# Reading a nanobody interface on a DUF1801 domain

The nanobody in this study covered a patch of strands, neighboring loops and helix on a DUF1801 domain-containing protein from Planctomycetia. Aromatic side chains lay exposed among polar ones, offering both surfaces to pack against and partners for hydrogen bonds. Every structure and outcome here was computed, so any statement about binding is a prediction from a modeled interface, not a measurement.

Target sequence: MVDLDLRKLSAPIEALRPEIKQAYANLDRKWEAIADCLKPVPVAVSYAYFQDEGDFDCLVWQKWNGKKRICIQVNVFKQQSAYGGGDYETTTTPYEEWSAEQRAYMLRHVPGLFEAAEKQTREFIEQTKN

Starting nanobody: QVQLQESGGGLVQPGGSLRLSCAASGSILSIVMTGWYRQPPGKQREWVATIFNDGVLKYADSVKGRFAISRDNAKNTVYLQMNDLKPEDTAVYYCNAVKEGRNSWGQGTQVTVSS

Residues are numbered sequentially along each chain, not by an antibody scheme. At the start, the binder's CDR1 lay by the target's A44 and F124, CDR2 reached A48 and F56, and CDR3 met K63 and Y88. Framework residues also took part, notably around the target's F77. A script chose one swap per candidate, and each candidate was compared with the parent sequence, meaning the best design up to that point.

## CDR1 at the target's helix

The first candidate carried L29Y in CDR1, and it ranked better. The leucine had packed against the target's F124. Tyrosine kept that contact, reached V43 and Q127, and hydrogen-bonded to Q127, while its backbone paired with that of the target's A44. Elsewhere, the binder's N53 and G101 gained backbone hydrogen bonds to the target's Q120 and Q62.

A broad ring with a polar tip probably suited this spot, where hydrophobic side chains sat beside a glutamine. Y29 became part of the parent sequence.

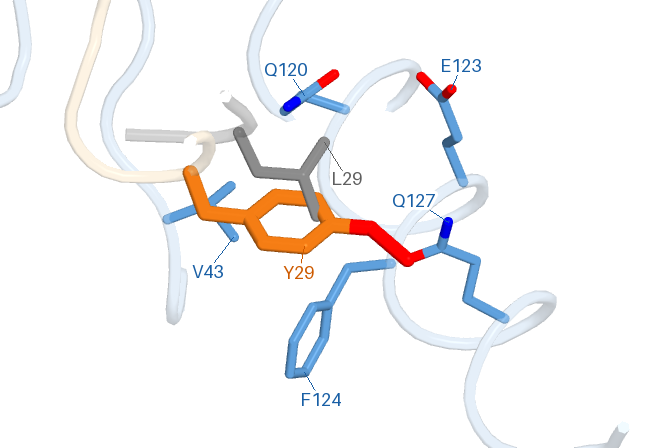
L29Y beside V43, Q120, E123, F124 and Q127, with the old side chain in gray, the new one in orange and target residues in blue. The close-ups each come from a single predicted structure, whose polar contacts are dashed; a bond that most other predictions lack is treated as absent in the text.

## CDR3 and CDR2 over the strands

V98L, in CDR3, reduced predicted binding. Valine had only grazed the target's Q73, N75, Y88 and T90, whereas leucine packed against Q73. Meanwhile, the binder's G101 lost its bond to the target's Q62, and its N103 lost a bond to the backbone of Y88. In this setting the longer side chain may have nudged the loop away from its polar partners. The parent kept valine.

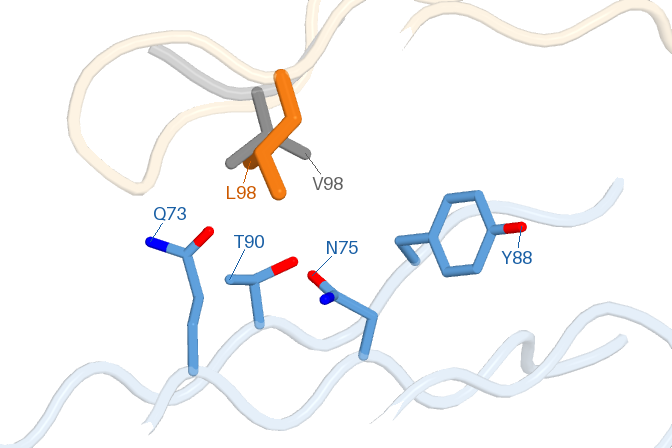
V98L with the target's Q73, N75, Y88 and T90.

With K58N in CDR2, predicted binding was essentially unchanged. Lysine had rested on the target's Q51 and F56, while the shorter asparagine only brushed Q51 and E53. The binder also shifted: its Y29 and V32 gave up backbone bonds to the target's A44 and S46, but its S30 bonded to the A44 backbone and V32 found F56. The gains and losses may have balanced out, and the swap was not kept.

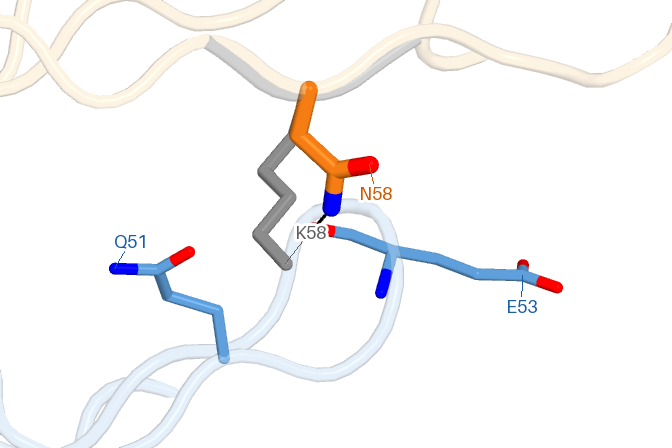
K58N near the target's Q51 and E53, with the old binder laid onto the new pose.

## CDR1 beside the target's loop

Next came S30M, which ranked about level with the parent. Serine had made only glancing contact with the target's A44. Methionine extended toward P42, V43 and K68 as well, yet settled against none of them, although the binder's N53 picked up packing on the target's V45. Added hydrophobic bulk seemed to offer little without a snug place to sit. Serine stayed.

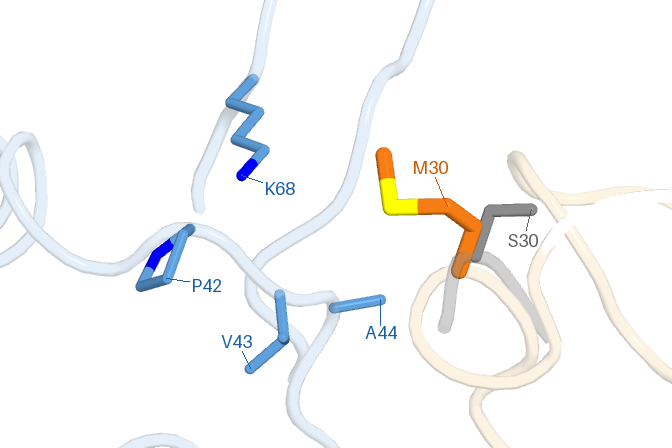
S30M alongside the target's P42, V43, A44 and K68.

## Along the CDR3 loop

The E100Y candidate was expected to be a much weaker binder. The original glutamate had packed against the target's K63. With tyrosine there, the complex could not be modeled with confidence, leaving no reliable new contacts to interpret. The swap was dropped.

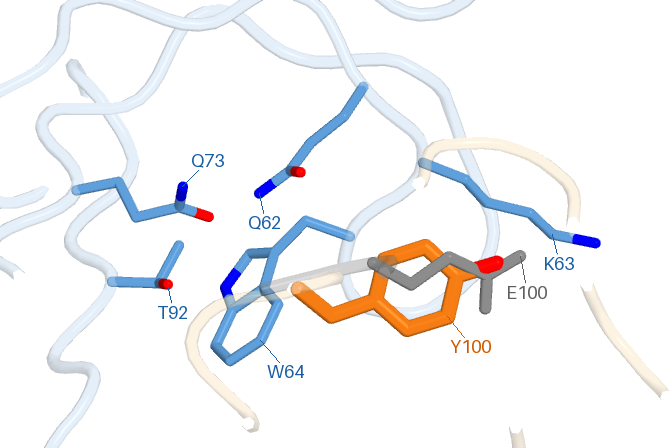
E100Y laid onto the earlier design's pose, near the target's Q62, K63, W64, Q73 and T92.

E100N at the same position also ranked far worse. Asparagine lacked the K63 contact and merely skimmed the target's A44, S46, Q62 and Q73. The binder moved, losing the backbone bonds from its Y29 and V32 to the target's A44 and S46, while its F52 and V98 gained packing on Q51 and F56.

Those same backbone bonds had gone with K58N at no apparent cost, so they were a poor explanation. Since both a large and a small neutral residue fared badly, glutamate's charge may have mattered. It remained in the parent.

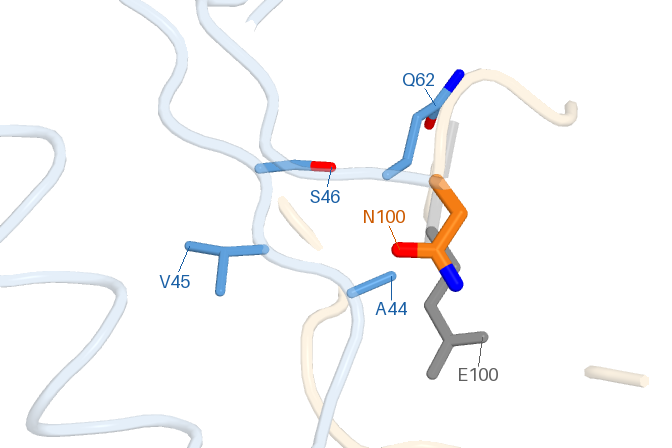
E100N with the target's A44, V45, S46 and Q62, the old binder laid onto the new pose.

Further along CDR3, N103F was predicted to boost binding. Asparagine had packed on the target's Y88 and T90, hydrogen-bonding to T90 and to the Y88 backbone. Phenylalanine gave up those bonds and packed against F56, N75 and Y88. A ring meeting the target's exposed aromatics plausibly offered more than polar bonds that had to compete with water.

The pose shifted too. The binder's Y29 and V32 lost their backbone bonds to the target's A44 and S46, but Y29 gained packing on E123, and the backbones of G26 and I28 bonded to Q127. One swap in CDR3 had thus rearranged contacts as far away as CDR1. F103 joined Y29 in the parent sequence.

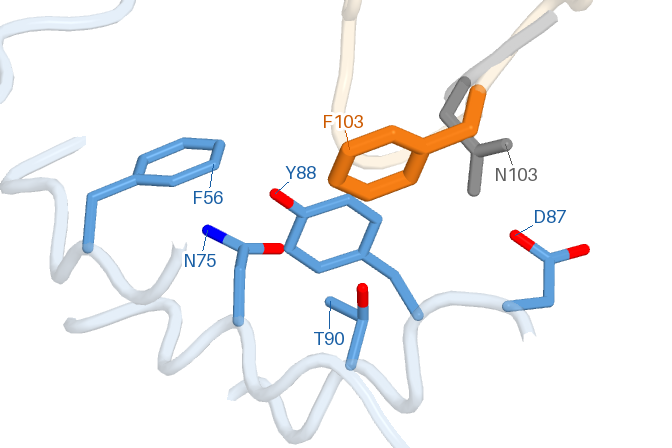
N103F among the target's F56, N75, D87, Y88 and T90, with the old binder laid onto the new pose.

## The edge of CDR2

Predicted binding fell with V56R. The binder's valine had only lightly met the target's Q51, and arginine added a hydrogen bond to the backbone of A48. Over in CDR1, however, G26 and I28 lost their bonds to the target's Q127, and Y29 came off E123. The new bond may not have repaid the cost of confining a long, charged side chain. The parent retained V56.

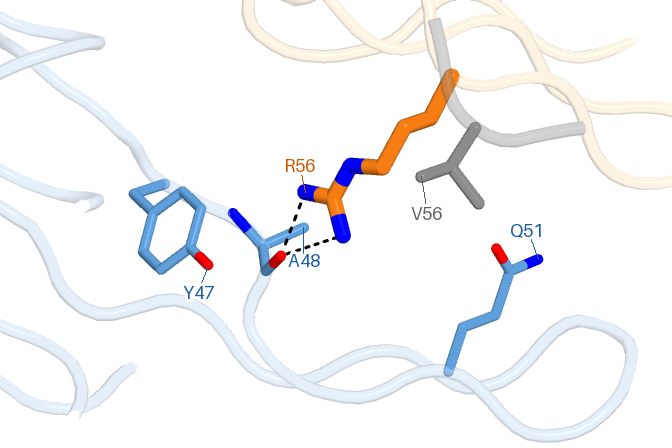
V56R next to the target's Y47, A48 and Q51.

## CDR1 around the target's Q127 and A44

I28H left the ranking about where it was. Isoleucine had bonded to the target's Q127 through its backbone; histidine both hydrogen-bonded to Q127 and packed against it. The binder's framework residues R45 and W47 also gained packing on the target's G86 and F77. These additions brought no clear benefit, and the swap was set aside.

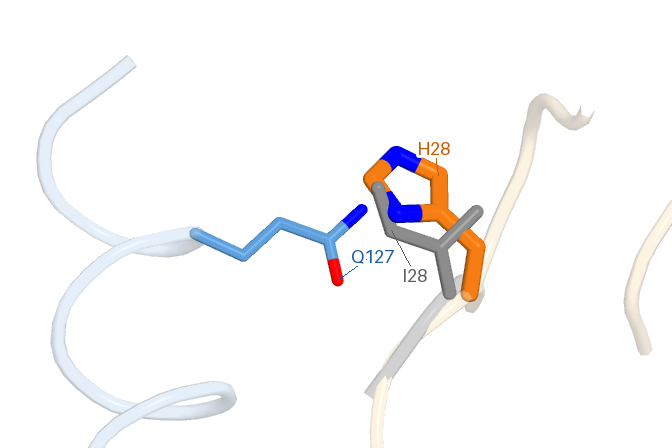
I28H and the target's Q127.

G26F likewise made little difference to predicted binding. Glycine's backbone had bonded to the target's Q127, whereas phenylalanine found no lasting contact. The binder's I28 lost its own Q127 bond, and Y29 and S30 lost packing on the target's V43 and Q120, while the same framework contacts appeared as with I28H. The backbone bonds to Q127 therefore looked dispensable. The parent was left as it was.

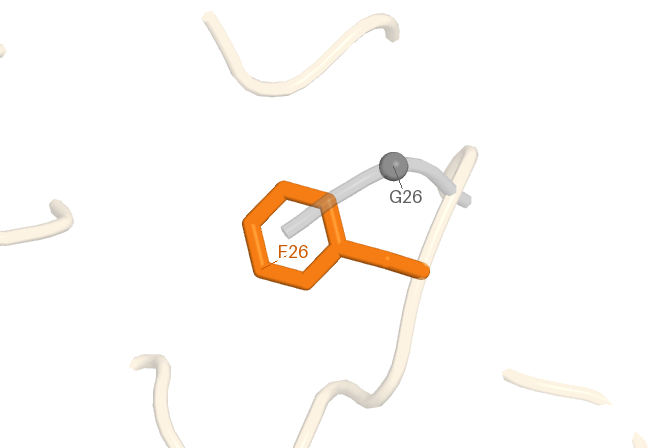
G26F, with no target residue close enough to be drawn.

Y29D was predicted to diminish binding sharply. Tyrosine had been packing against the target's V43, E123 and F124, but aspartate scarcely reached Q127. Backbone bonds from the binder's G26, I28 and S30 to the helix disappeared as well. A short, charged side chain could not cover the hydrophobic patch, and the target's acidic E123 may have repelled it. Tyrosine, which had already outranked leucine here, stayed.

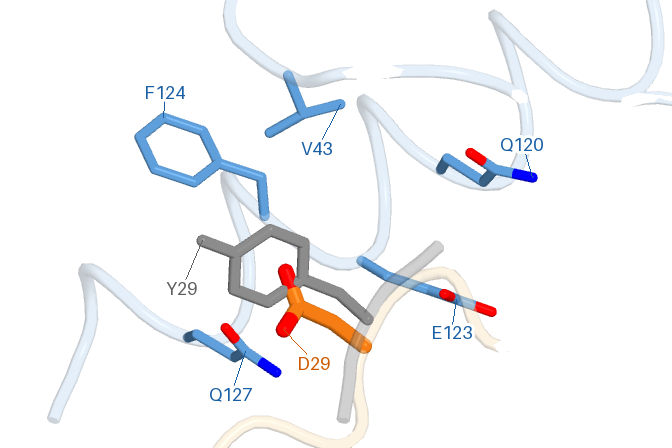
Y29D facing the target's V43, Q120, E123, F124 and Q127.

For S30Q, predicted binding held roughly steady. In this parent, serine bonded to the target's A44 backbone, packed on Q120 and made a backbone bond to E123. Glutamine kept the A44 bond and packed on V43 instead. The binder's Y29 and W47 gained packing on the target's Q127 and F77, while G26 and I28 lost their Q127 bonds. Together with the methionine result, this suggested a tolerant position, and serine was retained.

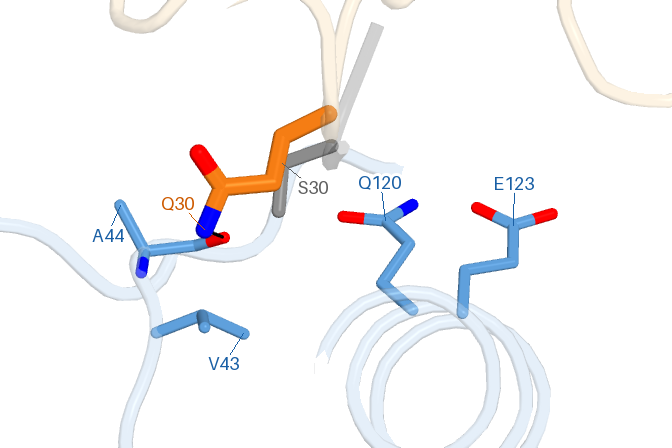
S30Q with the target's V43, A44, Q120 and E123.

## CDR3 and CDR2 around the target's F56

V98L was tried again, now on the parent containing F103, and predicted binding improved. Valine already packed on the target's F56 in this pose, and leucine did the same. The binder's R45 and W47 gained packing on the target's G86 and F77, though they had also done so in candidates that ranked level.

The contacts alone did not explain the gain, but leucine may have fitted more closely against the F56 ring. The parents in the two V98L candidates differed only by N103F, so the value of leucine depended on that swap. L98 was carried forward.

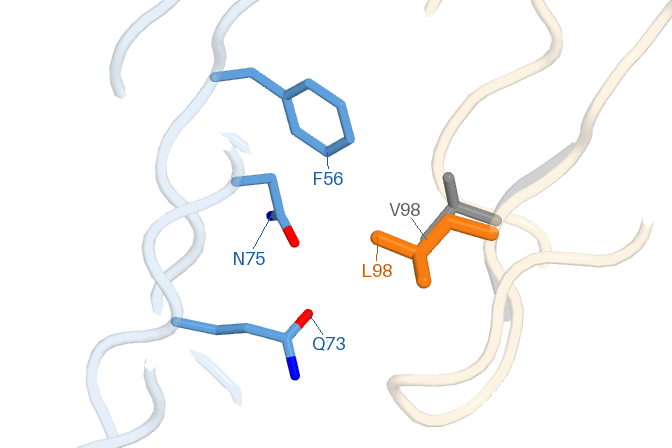
V98L beside the target's F56, Q73 and N75.

The candidate with E100L ranked far below its parent. Glutamate now packed on the target's A44, and so did leucine. The binder's W105 gained packing on the target's F77, while V32 lost C58 and G26 and I28 lost their Q127 bonds. These modest changes did not account for so large a drop. Every replacement tried here had removed a negative charge, which hinted at an electrostatic role, although glutamate's contacts showed no salt bridge. E100 was kept.

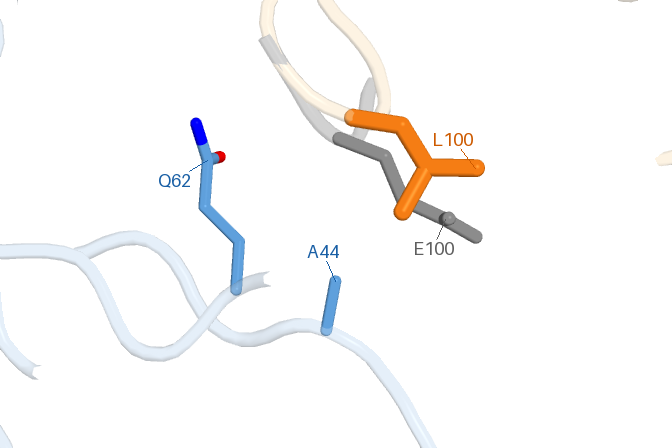
E100L near the target's A44 and Q62.

F52L, in CDR2, was expected to give a weaker binder. Phenylalanine had packed against the target's A48, Q51 and F56; leucine held on to A48 and Q51 but no longer reached F56. The binder's Q44 gained packing on the target's G85, while its V32 lost C58 and the CDR1 backbone bonds to Q127 went again. Losing the contact between aromatic rings was a likely cause, and the parent kept F52.

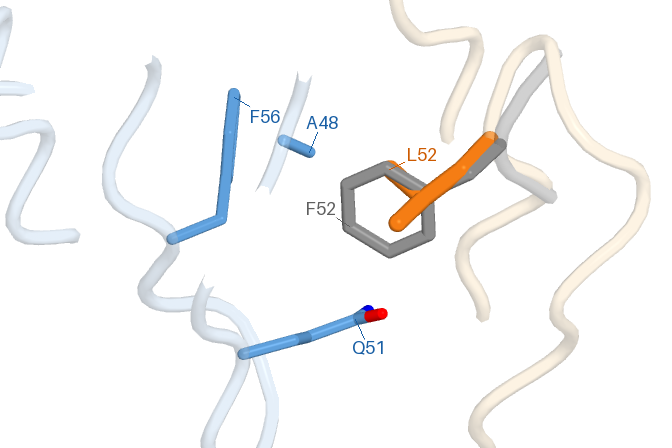
F52L with the target's A48, Q51 and F56.

## What this surface favored

The best design combined L29Y, N103F and V98L. It ranked far better than the starting nanobody, and its interface was modeled with confidence.

Final nanobody: QVQLQESGGGLVQPGGSLRLSCAASGSIYSIVMTGWYRQPPGKQREWVATIFNDGVLKYADSVKGRFAISRDNAKNTVYLQMNDLKPEDTAVYYCNALKEGRFSWGQGTQVTVSS

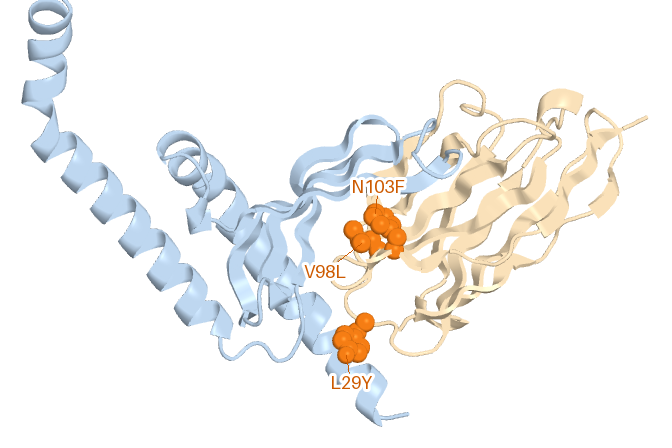
The whole final complex, with the target in pale blue, the binder in pale orange and the side chains that differ from the start as orange spheres.

The predictions favored hydrophobic coverage in two places. At the target's V43, E123 and F124, binder position 29 did best with tyrosine. Around the target's F56 and Y88, they favored phenylalanine at binder positions 52 and 103, with leucine at 98 once F103 was present. The binder's M33 also packed on F56, and its framework residues Y37, R45, W47 and W105 extended the interface toward the target's F77 and G86 through Y88, though none of these was varied.

Binder position 100 favored glutamate over every alternative tried, for reasons the contacts left unclear. Positions 26, 28, 30 and 58 tolerated the swaps tested without clear gain. The changes to avoid, by these predictions, were aspartate at 29, a neutral replacement for E100, arginine at 56, leucine in place of the ring at 52, and leucine at 98 while 103 was still asparagine.